Q: The target is a bacterial two-component sensor histidine kinase.

Target sequence: MRSTLNLLTMLTLGILVLGGWRVYADARQEDRMISTARIAKERLHSEIRLRSALDGNDVTAQGWVRDVPIEWFNPVPMNPWFESTERRWLEIAAPEDGRRRDPREIAVSRPDQAAWWFNPGNGEVRARVPQLGTSAATQALYDLVNH

Starting minibinder: DDDDDDDDDRRRRRRYRDDRDYAEAYYRARRRRRRARLRLYFEAVALMLKATAAVASGIANDDDGDDDDAVEAEARPLVAEALPLFDRFFFPPR

The predicted pose of the binder on its target:
Amino acid sequence: MRSTLNLLTMLTLGILVLGGWRVYADARQEDRMISTARIAKERLHSEIRLRSALDGNDVTAQGWVRDVPIEWFNPVPMNPWFESTERRWLEIAAPEDGRRRDPREIAVSRPDQAAWWFNPGNGEVRARVPQLGTSAATQALYDLVNH
Amino acid sequence: DDDDDDDDDRRRRRRYRDDRDYAEAYYRARRRRRRARLRLYFEAVALMLKATAAVASGIANDDDGDDDDAVEAEARPLVAEALPLFDRFFFPPR
């Protein structure tokens, strides 16, 4: 009986520590990822603005570069939720979407979807976000990162 | 209730309100999810404490040492009830 008591006590204390640490660590990591994504988005947007204003770059009628080669960046602006090298790093909006301020899909739902979206028609840059448990939560995260 | 004021001023005010509302909505939803997850966790811990107390009470009351099986039979279902709550806490569904 005393061995059972010692086991239950140790297990309960271990679970208390692990559970508390798990919640704290998850919250800190999410805050870091949001901050990292916002900083990377601003770096991407600022470089695009700069390159669009410089002579010699191919720009649209609206004055934005048509392409964003990854070689412009050191380090590469990383979307912290999506580190795969198999995905395109940036999606450039098609001309038919030139008036859109946001991508048709705000979350990455397929492994080949780009984590960044840029529209040369209006100069908007957006980070895609992970799919959360509800569409409302996914939209709220997207809005927080991109606005 | 809007008047014919400058559209830039109205658009500027609306943008500030919308940005604050987006952040508040996200953090409110996150706090709600965290609280719900913590409820599972604290319920499971309460069951473990109740099982621990049952064992401790059995030791204190059993100077003759005859009812170890009865005390363990009281604690076992409390631990069993806690296990799925811990599983949902550590491995939540997506």

A: All structures and binding outcomes here are computed predictions, not measurements.

Q: What does Y41L+M48L+P84A do to the starting binder?

A: Predicted affinity is higher, and this mutant becomes the reference. In the binder's first helix, L41 keeps tyrosine's packing against target I15 and G19 but gives up its backbone hydrogen bonds and its contact with L16. L48 reaches target T12 and I15 as well as L11. A84, in the second helix, makes no steady contact, though alanine suits a helix better than proline. Binder V45, L83 and F86 also gain nonpolar contacts. A closer fit along the target's greasy N-terminal helix may explain the gain, but no single change can be credited.

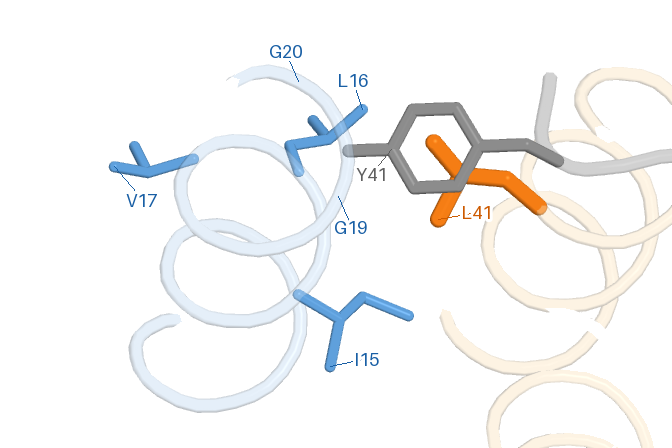
Y41L beside target I15, L16 and G19, with the old side chain gray, the new one orange and target residues blue. Here and below, any dashes link polar atoms that lie close in one sampled model; the text counts only contacts that most of the models share.

Q: What about A29W?

A: It outperforms the reference in silico. Alanine, in the first helix, has no steady partner, whereas tryptophan reaches target L132 and A137, and binder Y26 now meets L132 too. The large ring probably covers a nonpolar patch that a methyl group leaves open. This mutant is the new reference.

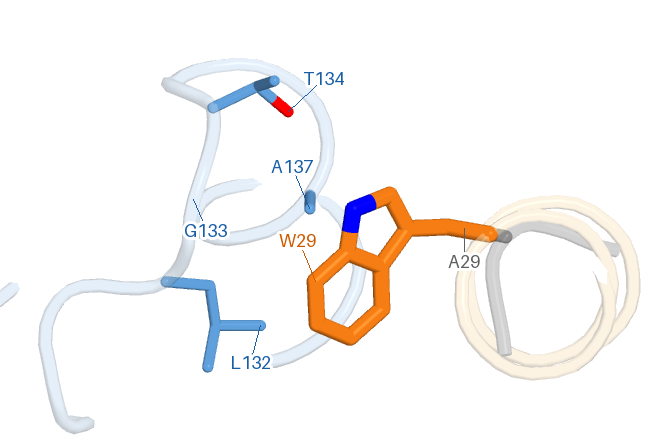
A29W with target L132, G133, T134 and A137.

Q: How does Y26I+R37H+L41V fare?

A: It ranks far worse, and the reference stands. No reliable pose emerges, so only the old contacts offer clues. Binder Y26 lies against target I34, L132, A140, L141 and L144; R37 forms a salt bridge with target D26, albeit near the like-charged R22; and L41 rests on target I15 and G19. Shorter side chains could disrupt any of these first-helix contacts, and the effects cannot be separated.

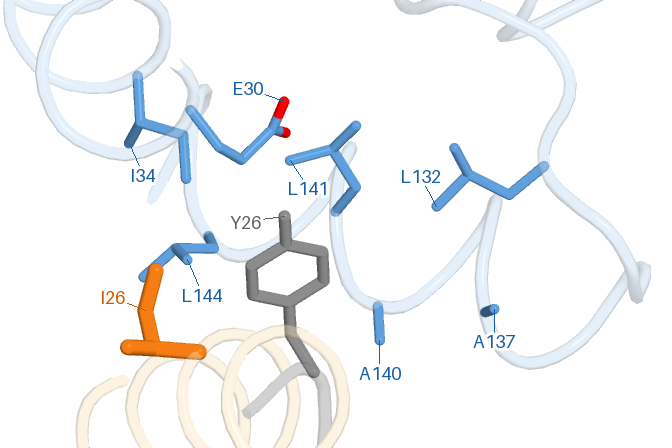
Y26I laid onto the earlier pose, with target I34, L132, A140, L141 and L144.

Q: And R11F+A23E+D69E?

A: Its rank is about the same, so it is not kept. Binder positions 11 and 69 have no steady target contact before or after. E23 leans on target L144, which alanine only grazes, while binder I59 loses target R2.

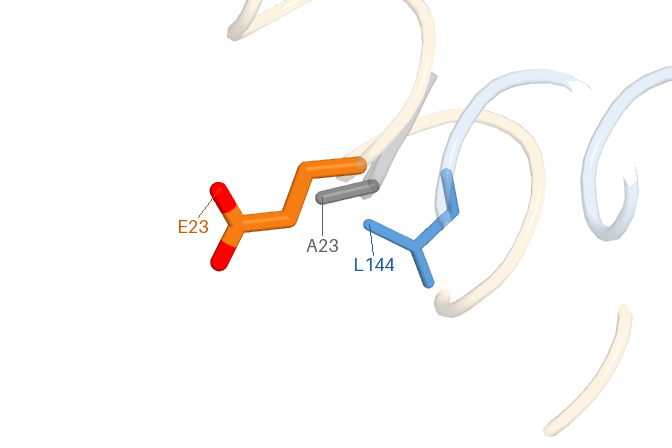
A23E beside target L144.

Q: What happens with D8L?

A: Predicted binding is essentially unchanged. Neither aspartate nor leucine engages the target from this early part of the first helix, which probably explains the indifference.

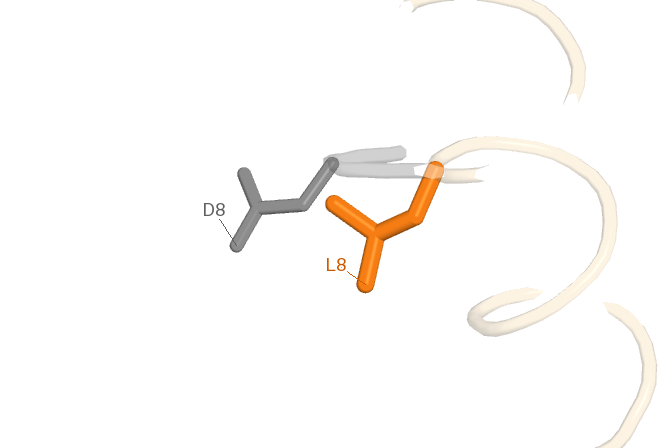
D8L, with the old binder laid onto the new pose and no target residue close enough to draw.

Q: What does D19S+F89L+F90L do?

A: It ranks level with the reference. Binder position 19 still only brushes target H147. In the second helix, L89 keeps target G19 but loses R22 and V23, while L90 loses L18 and retains its packing and backbone hydrogen bond with R22. New contacts elsewhere, such as binder L41 with target L16, may compensate for the missing rings.

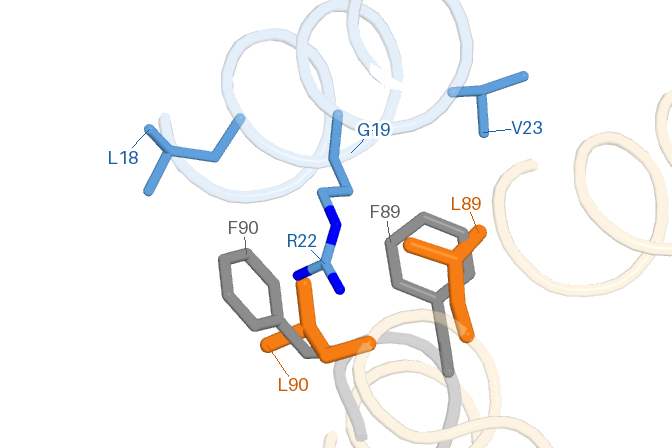
F89L and F90L with target L18, G19, R22 and V23.

Q: And A23E alone?

A: Predicted affinity holds steady. The longer side chain again reaches target L144, but a charged group is a poor partner for leucine, so the contact may be worth little.

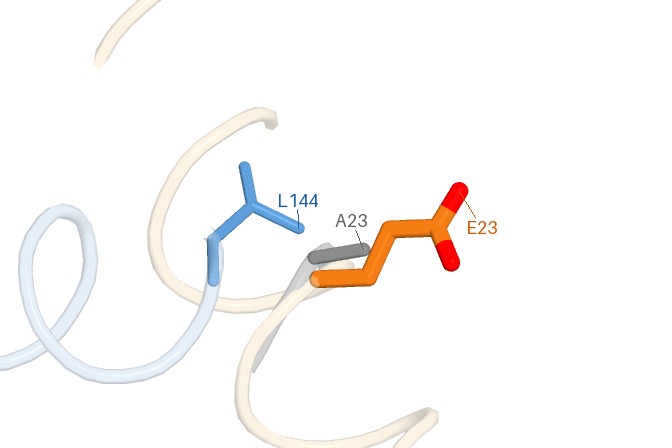
A23E next to target L144.

Q: How does T52R compare?

A: It ranks about the same. Threonine, in the first helix, skims target L5, L8 and T12; arginine lies along L5 and L8 and hydrogen-bonds to T9. The cost of confining a flexible, charged side chain may offset these contacts.

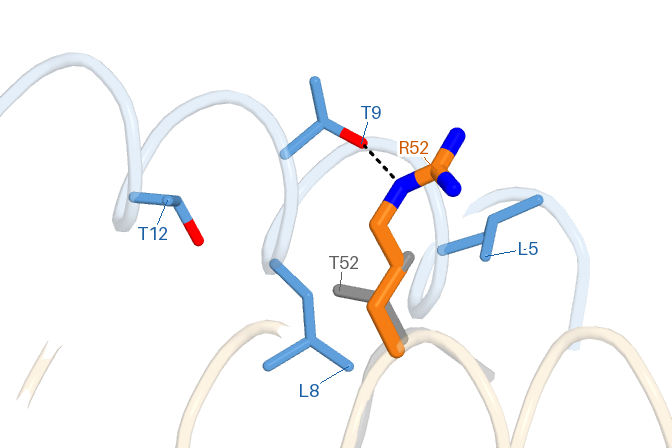
T52R with target L5, L8, T9 and T12.

Q: What about D7E+D8L+E72L?

A: There is no real change in rank. Binder positions 7 and 8 stay clear of the target. L72, in the second helix, picks up target M1, but binder Y26 loses target L132 and binder I59 loses target R2.

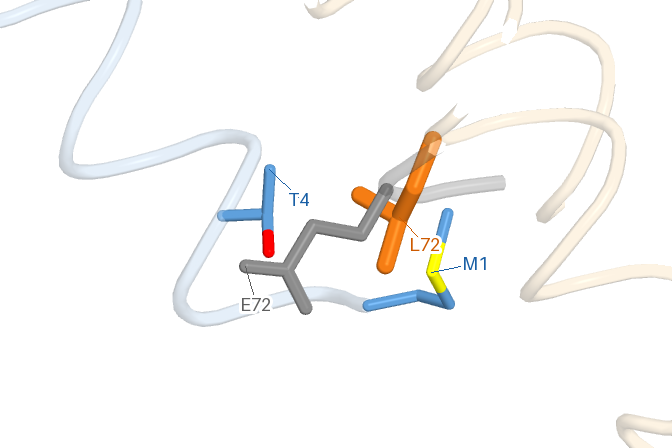
E72L near target M1 and T4.

Q: And D1H+D7E+T52R?

A: Predicted binding stays comparable. Binder R52 again meets target L5, L8 and T9, while positions 1 and 7 find no steady partner. The outcome matches T52R alone.

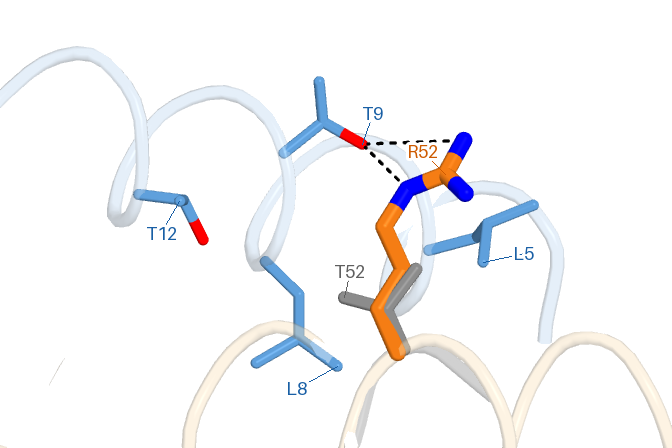
T52R beside target L5, L8, T9 and T12.

Q: What comes of D8L+R11F+F90L?

A: It performs on a par with the reference in silico. Binder L8 and F11 do not engage the target, and L90 holds target R22 while releasing L18. Binder L49 gains target T12 as V45 and L48 slip off target I15, with no apparent net effect.

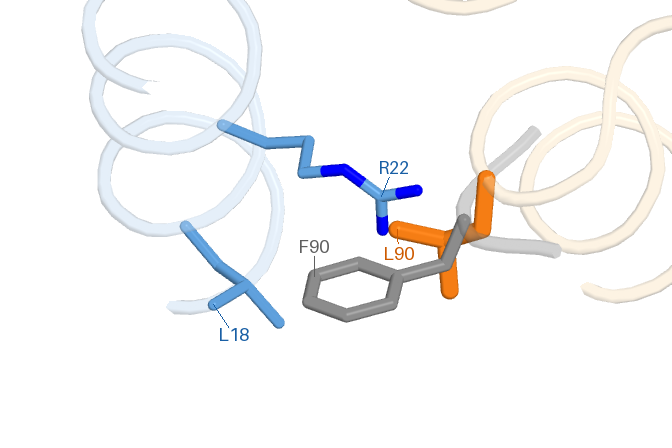
F90L with target L18 and R22.

Q: How about D1H+Y22A+D68A?

A: The ranking is much the same. Binder A22 still touches target D143 without the ring, A68 gives up aspartate's contact with target M1, and H1 has no steady partner. Neither Y22 nor D68 seems essential.

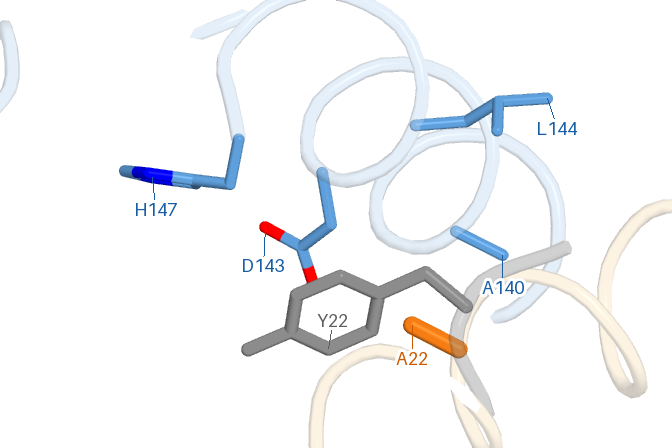
Y22A with target A140, D143, L144 and H147.

Q: What does V45D do?

A: Predicted binding is weaker. Valine, in the first helix, sits against target I15 and L16. Aspartate keeps only L16, and binder L83 loses target L11, although binder L49 gains target T12. Other mutants lose the valine's I15 contact without penalty, so the likelier cause is a charge pressed against a nonpolar surface, stripped of water and without a partner. Valine stays.

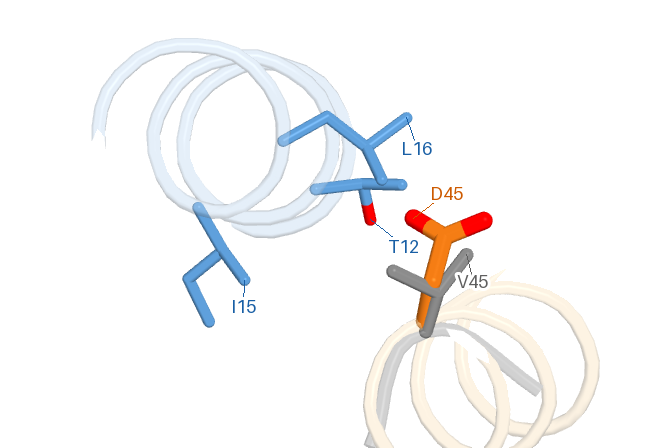
V45D with target T12, I15 and L16.

Q: And D19H+R30Y+L49E?

A: It ranks alongside the reference. Binder Y30 still lies against target E30 but lacks arginine's salt bridge to D31, which now takes a hydrogen bond from binder Y27. H19 bonds to the backbone of target H147, and E49 loses leucine's faint touch on target T12. The new hydrogen bonds may make up for the salt bridge.

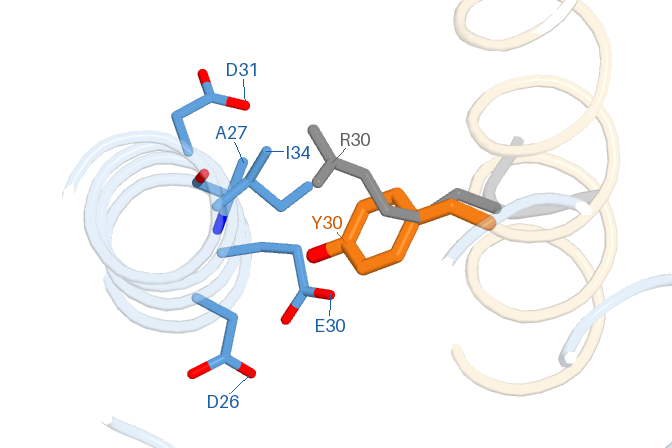
R30Y with target D26, E30, D31 and I34.

Q: What about D6T?

A: Predicted affinity barely moves, as fits a binder position that makes no steady target contact with either side chain.

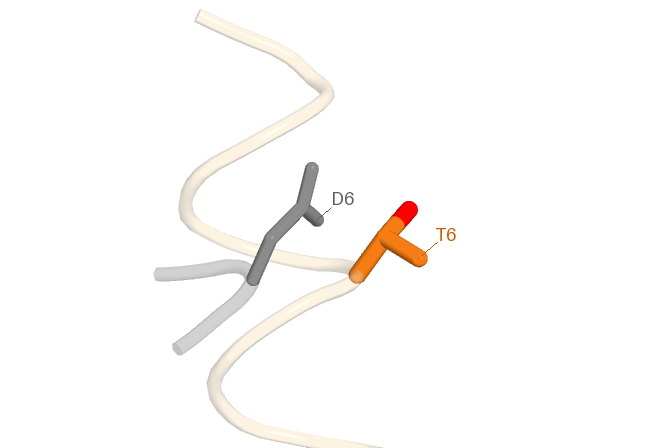
D6T, with the old binder laid onto the new pose and no target residue near enough to show.

Q: How does Y22L+A25V+G58Y fare?

A: Its rank is similar. In the first helix, L22 trades target D143 for A140, V25 settles on A140 too, and Y58 covers target M1, while V55 loses target T4. The contacts do not show why this extra nonpolar bulk brings no gain.

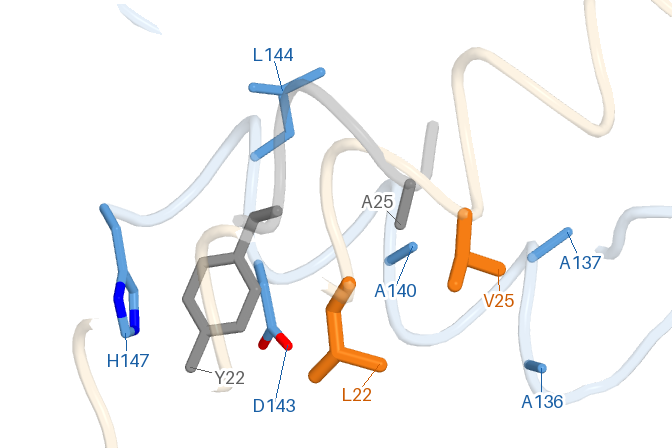
Y22L and A25V with target A137, A140, D143 and L144.

Q: And A51V+V71I+F89I?

A: It underperforms in silico and is not kept. The pose shifts: binder V51 presses on target L8 and T9, I71 moves from target M1 to L5, and I89 retains only target G19. Despite some new contacts, binder R34, V45 and L48 lose target V23, I15 and L11, respectively. Leucine at 89 is tolerated in another mutant, so losing the ring seems an insufficient explanation. Bulk at 51 or 71, or the branched shape of isoleucine at 89, might displace the helices.

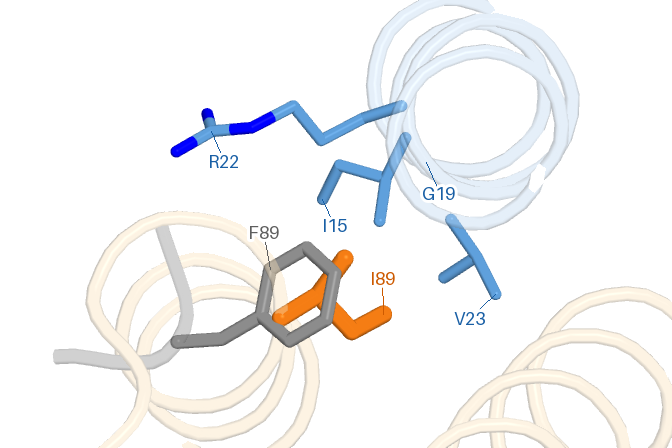
F89I with target I15, G19, R22 and V23.

Q: What does F90L do alone?

A: Predicted binding is about equal to that of the reference. Leucine loses target L18 but keeps the packing and hydrogen bond with R22. Binder L38, V45 and L48 shed some contacts, while L49 gains target T12. The hydrogen bond uses the backbone, which may be why the ring is dispensable.

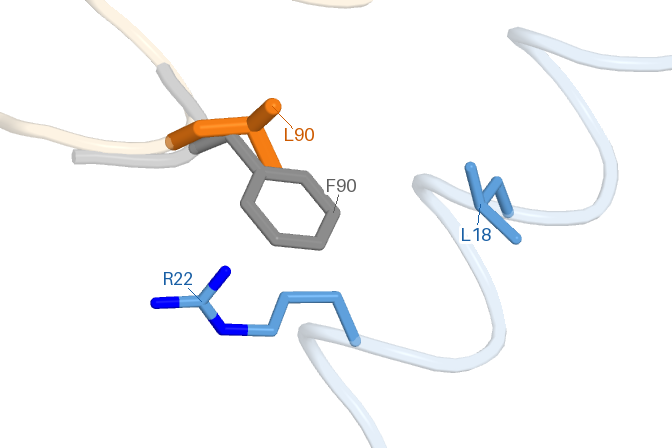
F90L beside target L18 and R22.

Q: Which design is best overall?

A: The one carrying Y41L+M48L+P84A and A29W. It ranks far better than the start, and its interface is predicted with confidence.

Final sequence: DDDDDDDDDRRRRRRYRDDRDYAEAYYRWRRRRRRARLRLLFEAVALLLKATAAVASGIANDDDGDDDDAVEAEARPLVAEALALFDRFFFPPR

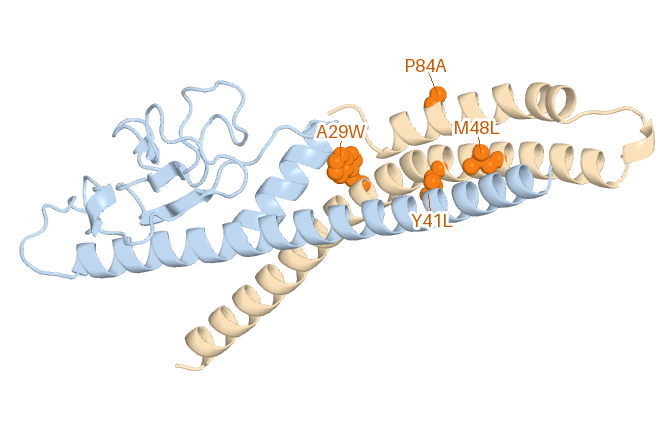
The final complex, with the target pale blue, the binder pale orange and side chains that differ from the start as orange spheres.

Q: What does this target want from a binder?

A: The predictions favor nonpolar coverage of two areas. Along the target's N-terminal helix, from L11 to G19, aliphatic binder residues L41, V45 and L48 form the core, backed by L83 and F86. Binder V55 and I59 extend it toward target L5, and F89 and F90, where leucine is tolerated, toward target R22. On the patch around target L132, A137 and L144, the favored design uses large aromatics, W29 and Y26, with tryptophan's benefit shown on its own. Between these areas, binder R37 and R30 pair with target D26 and D31, though R30 appears replaceable.

The predictions argue against aspartate at binder position 45, against shortening 26, 37 and 41 together, and against combining A51V+V71I+F89I. Changes near the binder's N-terminus, or added contacts with target M1 and T9, bring no computed gain.